Student: The target is a POTRA domain-containing protein from Hymenobacter.

Target sequence: MPAPWAAAPGTPRIGRISWRGNAVVPTARLNEVLGLRPGDAYDSLAVEKRLSYDPARPDITSLYMDHGYLYFQVAPVAKRQADGTVDLAFTVTEGRMARLRHVFITGNLDASAKAALLKRLPLRTGDDFSRAKLMEANRLLAQQNRFDPKRIGINPQPVWRPTETTDLVDIELVLVPKA

Starting minibinder: MARKKSEKERAYMALFGIMLDQIAEIAKKKGLTPEELRKKFKEIFRKNKDKTASELFEILLKQI

In silico complex, binder last:
């Protein structure tokens, strides 16, 4: 019997959950992080949130974008079945891995100051692209108390290599002095 | 083979969460959700395909 706080009668339930296109992240791991299960109440907004960046917990995007997959995309399709359940089919586009090439600073600083800052960042040529490490770099730059933290620019500049299996990406970091 | 146009957009959107953290207080004061801001940013990108991600973000800031 449903509890009084359960979803209202007639609210559809999630039926089958399926994934397609994931080669580097196993389906079991995707289901674990998704955190939605067959039998749960279906809510399209809840599904959308589970597929979006979440600073408080690991999310589907972090499984890829923290580990080189700059171009990652996931698309949900919800399909109502004859039994009244909603099946969720997720299509993953992993894209090529990207590795860092040039990391450089643009701003009103001399070359030695830029070099000193770059050495302190967790961003090295040859590293896999990582959203998490870029977020750490952003935090470190904001702590300098010399730059406007709302105007730190992070500009990915992908280098297309059609004959290679990995892309390279240059990262421009734009620094604006505090007023 | 030519690069798919959508890959540039996906690369810029991969970093959008960092930009949201930078303006979280401004967005809260103006009653704008992350979803509304993401939609506005995509629209700005599509109208300004020659701009860097940080230039597009500055345009977004002027509009909100």
């Amino acid at each position: 019997m449903p509890a009084p706080w359960a979803a209202a009668p007639g609210t559809p339930r999630i039926g089958r959950i399926s994934w397609r296109g994931n080669a580097v992240v196993p389906t079991a791991r995707l289901n674990e992080v998704l955190g939605l299960r067959p039998g749960d109440a279906y809510d399209s907004l809840a599904v959308e949130k589970r597929l979006s960046y979440d600073p408080a917990r690991p999310d589907i995007t972090s499984l890829y974008m923290d580990h080189g997959y700059l171009y990652f995309q996931v698309a949900p399709v919800a399909k109502r079945q004859a039994d009244g359940t909603v099946d969720l089919a997720f299509t993953v586009t992993e894209g090529r891995m990207a590795r860092l090439r040039h990391v450089f600073i643009t701003g009103n600083l001399d070359a030695s100051a830029k070099a000193a800052l770059l050495k302190r960042l967790p961003l090295r040529t040859g590293d896999d692209f990582s959203r998490a490490k870029l977020m750490e770099a952003n935090r470190l730059l904001a702590q300098q108390n010399r730059f406007d933290p709302k105007r730190i620019g992070i500009n990915p500049q992908p280098v297309w290599r059609p004959t290679e299996t990995t892309d390279l990406v240059d990262i421009e970091l734009v620094l604006v002095p505090k007023a | 083979m030519a690069r798919k146009k959508s890959e540039k957009e996906r690369a810029y959107m991969a970093l959008f969460g960092i930009m949201l953290d930078q303006i979280a207080e401004i967005a809260k004061k103006k009653g704008l959700t992350p979803e509304e801001l993401r939609k506005k940013f995509k629209e700005i990108f599509r109208k300004n395909k020659d701009k860097t991600a940080s230039e597009l973000f500055e345009i977004l800031l002027k509009q909100i």

Tutor: All structures and binding effects here are computed, and only experiments could confirm them.

Student: Is K49->P in the binder harmful or helpful?

Tutor: Helpful, by prediction, so it becomes the running best. Neither lysine nor proline at this loop position keeps a steady hold on the target, so contacts don't explain the gain. Proline may stiffen the loop.

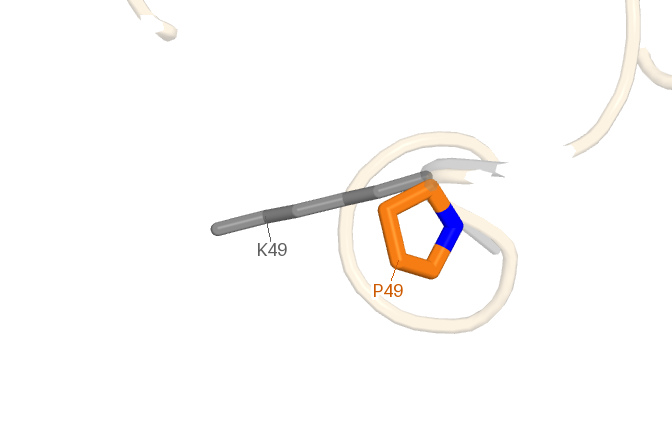
K49->P, with no target residue near enough to draw; close-ups show old side chains in gray, new ones in orange and target residues in blue. Here and below, any dashes link polar atoms that lie close in one sampled model; a bond that most other predictions lack is treated as absent in the text.

Student: Does M19->V make the binder bind better?

Tutor: No, predicted binding is much worse. M19, in helix 1, rests against the target's G153, which the shorter valine fails to reach. Other packing goes too: binder A11, L15 and Q22 lose target Y71, F129 and K150 respectively. The helix may sit differently.

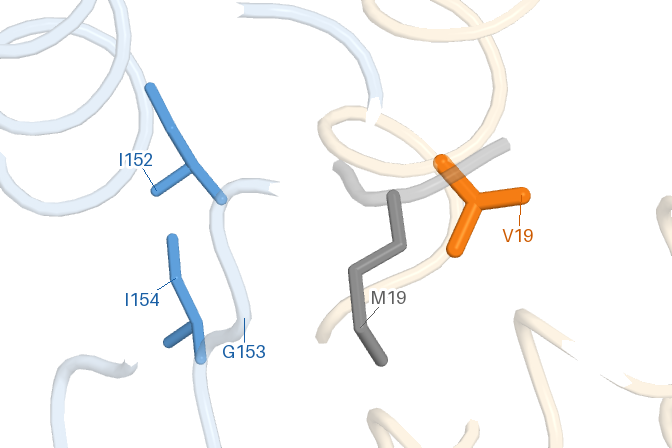
M19->V beside target I152, G153 and I154.

Student: How does I23->M/E58->L rate for affinity: positive, negative or null?

Tutor: Strongly negative, most likely. Binder I23 only grazes target K150, and methionine makes no lasting contact. In helix 3, uncharged leucine gives up E58's salt bridge to target R151. That is a plausible cause, though the substitutions aren't separated.

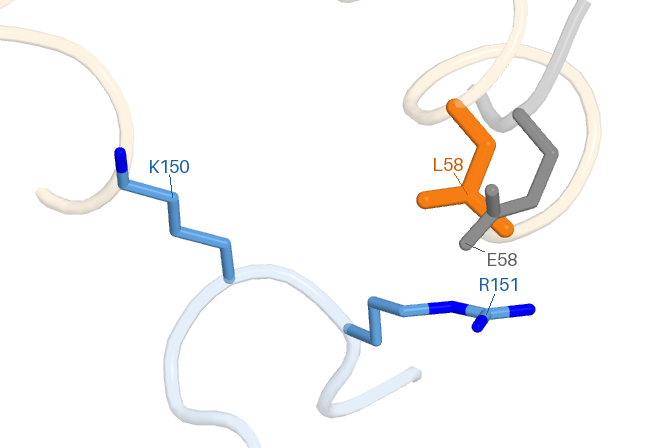
E58->L beside target K150 and R151.

Student: Does I23->Y/E35->Q hurt or help?

Tutor: It is predicted to hurt badly. Tyrosine merely brushes target K150, as isoleucine does. In helix 2, glutamine removes a like-charge pairing with target E48, which sounds useful, but hardly touches that patch. Binder L15 and Q22 also lose their packing on target L134 and K150. Neither substitution can be blamed alone.

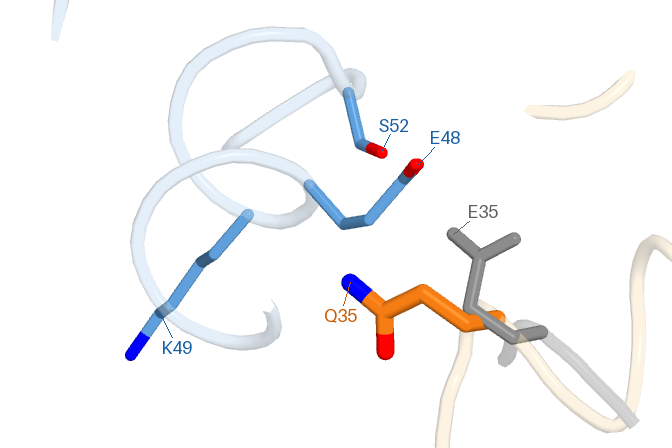
E35->Q beside target E48, K49 and S52.

Student: Does A11->F improve binding?

Tutor: No, modelled binding falls sharply. The alanine in helix 1 fits against target L70 and Y71. Phenylalanine keeps L70 and reaches P156 and P158, but leaves Y71, as do binder E7 and R10. The ring probably displaces the helix, and new contacts farther along, including a salt bridge from binder D21 to target R139, don't compensate.

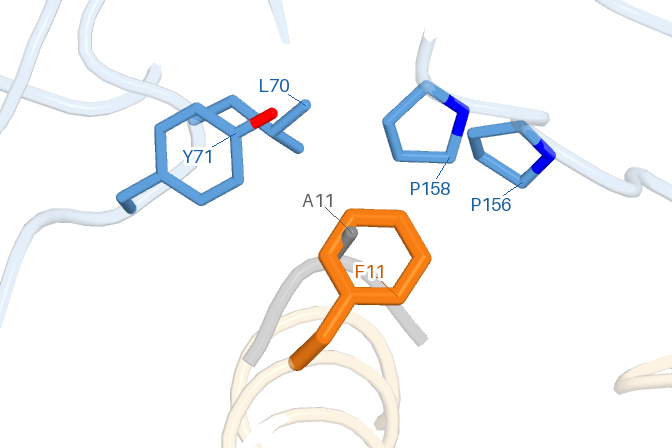
A11->F among target L70, Y71, P156 and P158.

Student: Is S54->L positive, negative or null?

Tutor: Very negative in the prediction, with no reliable bound arrangement. S54, in helix 3, lies against target G153 and hydrogen-bonds to N155 through both backbone and side chain. Leucine has no hydroxyl and may be too bulky so near the target's strand.

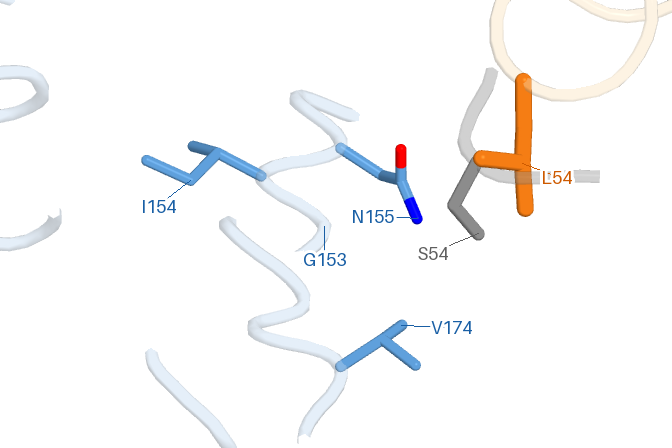
S54->L beside target G153, I154, N155 and V174.

Student: Is A53->Y in the binder harmful or helpful?

Tutor: Very harmful, apparently: the model can no longer place the binder with confidence. A53 makes a backbone hydrogen bond to target N155. Tyrosine has the same backbone, so I infer that its ring obstructs the close approach.

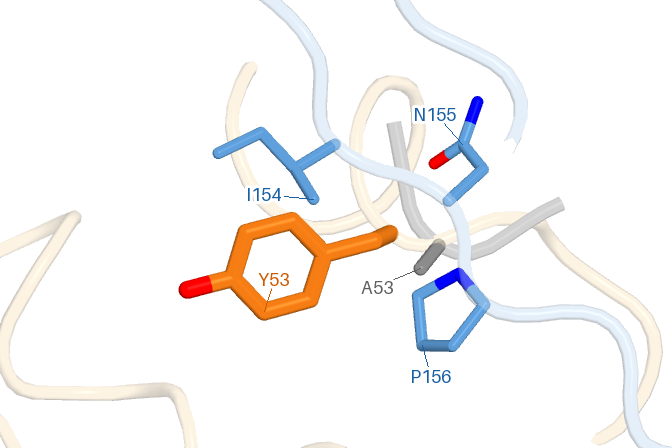
A53->Y beside target I154, N155 and P156.

Student: Does L15->K give tighter binding?

Tutor: No, it is expected to be far weaker, and no convincing complex emerges. L15 sits on helix 1 in a hydrophobic patch of target F129, L134, I154 and P156. Burying a charge there is probably too costly.

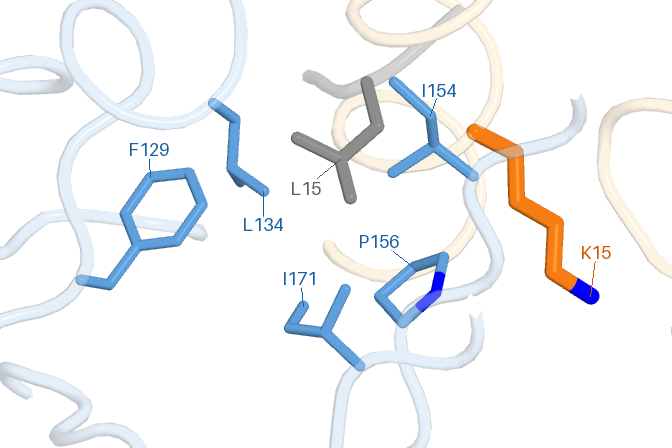
L15->K, laid onto the earlier design's pose, among target F129, L134, I154 and P156.

Student: How would you rate A14->F/E58->M?

Tutor: Strongly negative, most likely, with the binder's position left uncertain. A14 nestles against target M65, where a ring may not fit, and methionine cannot replace E58's salt bridge to target R151. Either or both could be responsible.

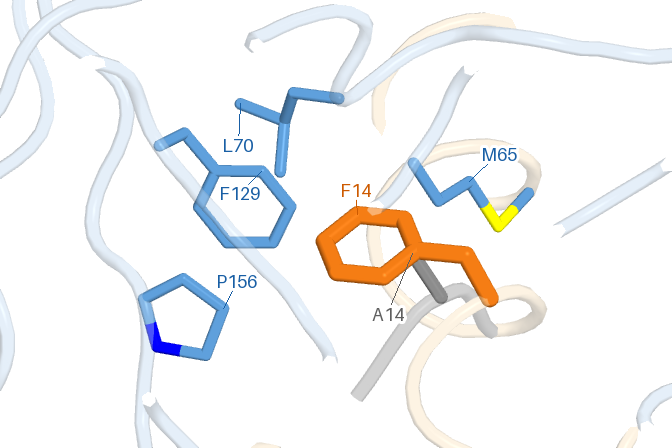
A14->F near target M65, L70, F129 and P156.

Student: Is E7->S/L15->E harmful or helpful?

Tutor: Very harmful by prediction, again without a dependable placement. Serine shortens a side chain that rests on target Y71, while glutamate brings charge into the hydrophobic patch around binder L15. That echoes the lysine result, although E7->S may contribute.

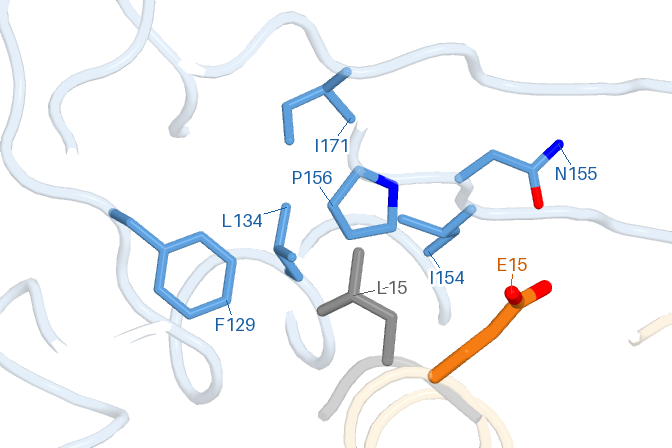
L15->E among target F129, L134, I154 and P156.

Student: Does A2->K/A11->I strengthen binding?

Tutor: No, computed binding stays about the same, so the running best still carries only K49->P. Binder position 2, in a loop, has no steady contact either way. Isoleucine keeps alanine's packing on target L70 and Y71. Binder A14 and L15 gain contact with target R131, while binder R10 loses its packing on Y71. Position 11 seems to have room for moderate bulk, though not phenylalanine.

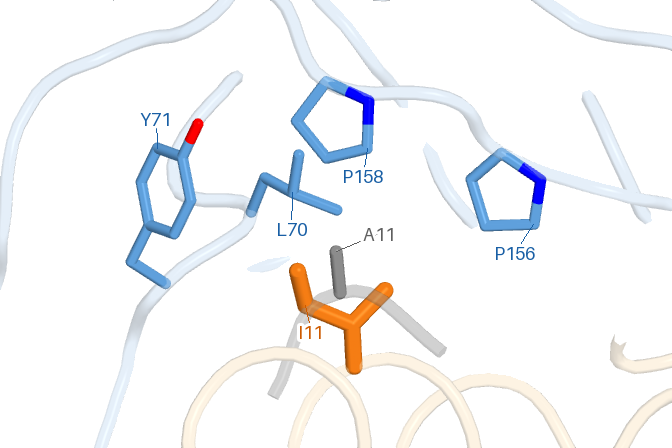
A11->I among target L70, Y71, P156 and P158.

Student: Is Q22->E/F57->K positive, negative or null for affinity?

Tutor: Heavily negative, the model suggests. Q22, in helix 1, packs against target K150 and I152 and hydrogen-bonds to the I152 backbone. Glutamate lacks the amide donor and bonds to target N138 instead. Binder F57 just skims K150, whereas lysine bonds to the K150 and I152 backbones. Those new bonds apparently don't repay the losses, but the blame can't be divided.

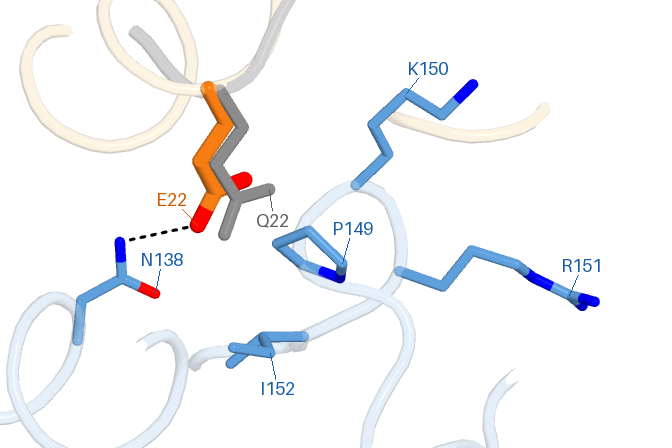
Q22->E beside target N138, K150 and I152.

Student: Does A2->S/R3->K hurt or help?

Tutor: It is predicted to help, and this candidate becomes the running best. Serine, like alanine, makes no steady contact. At the start of helix 1, lysine keeps R3's packing on target W160 but drops its contacts with Y71 and its salt bridge to D167. Binder K4 and E7 now touch W160, and E7 forms a salt bridge with target R96. This rearrangement may explain the gain, though neither substitution is isolated.

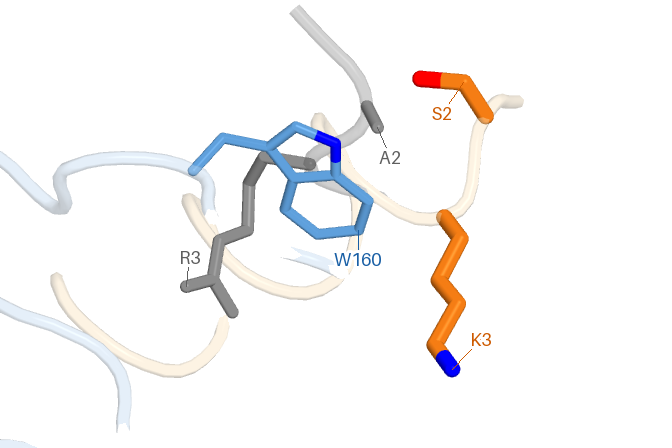
A2->S/R3->K near target W160, with the old binder laid onto the new pose.

Student: Does G17->P/D21->E make it bind better?

Tutor: Yes, predicted binding goes up, and both are carried forward. G17 scarcely meets target Y53, whereas proline packs against Y53 and R131. Glutamate trades D21's contacts with target Y53 and P55 for packing on M135 and a salt bridge to R139. Proline often strains a helix, and binder L15 and M19 do lose target I154 and G153, but the pair's new contacts seem to outweigh that.

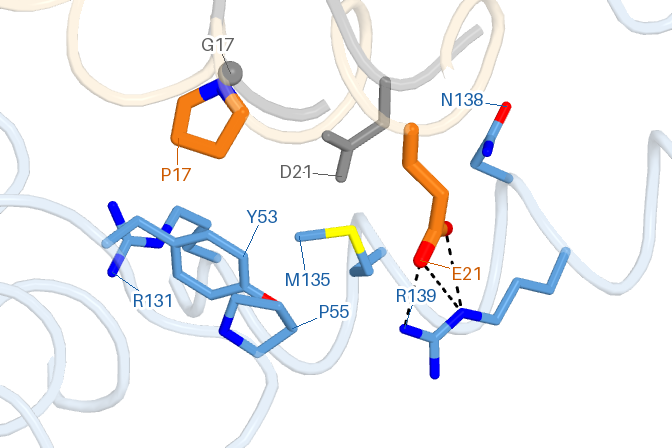
G17->P/D21->E beside target Y53, R131, M135 and R139.

Student: And how does L61->V rate?

Tutor: Null, most likely, so it isn't kept. L61, in helix 3, only brushes target K150, and losing so faint a contact appears to cost little.

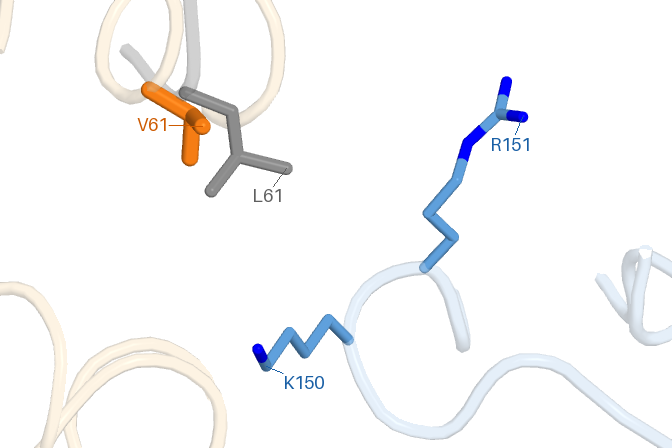
L61->V near target K150 and R151.

Student: Which design is best overall?

Tutor: The one with A2->S/R3->K/G17->P/D21->E/K49->P. It is predicted to bind far better than the start, with a confidently modelled interface.

Final sequence: MSKKKSEKERAYMALFPIMLEQIAEIAKKKGLTPEELRKKFKEIFRKNPDKTASELFEILLKQI

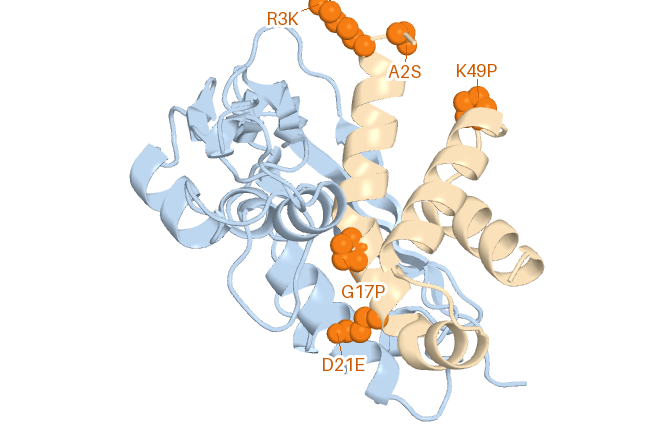
The final complex, with the target pale blue, the binder pale orange and side chains that differ from the start as orange spheres.

Student: So what does this target want from a binder?

Tutor: The predictions favor a hydrophobic face on helix 1: L15 against target F129, L134 and P156, and I18 against L134, M135 and I154, although I18 is never varied here. Nearby, they favor compact side chains, with A11 on target L70 and A14 on M65, plus P17 against target Y53 and R131.

Around that face, they favor polar partners. Binder Q22 hydrogen-bonds to target N138 and the I152 backbone, and small A53 and S54 bond to target N155. Binder glutamates 7, 21 and 58 pair with target R96, R139 and R151 respectively. Much of this evidence comes from paired substitutions, so individual contributions remain uncertain.

The predictions argue against charge at binder position 15, valine at 19, and large side chains at 11, 53, 54 and possibly 14. New contacts alone are a poor guide, since several candidates gain some while losing established packing and fare much worse.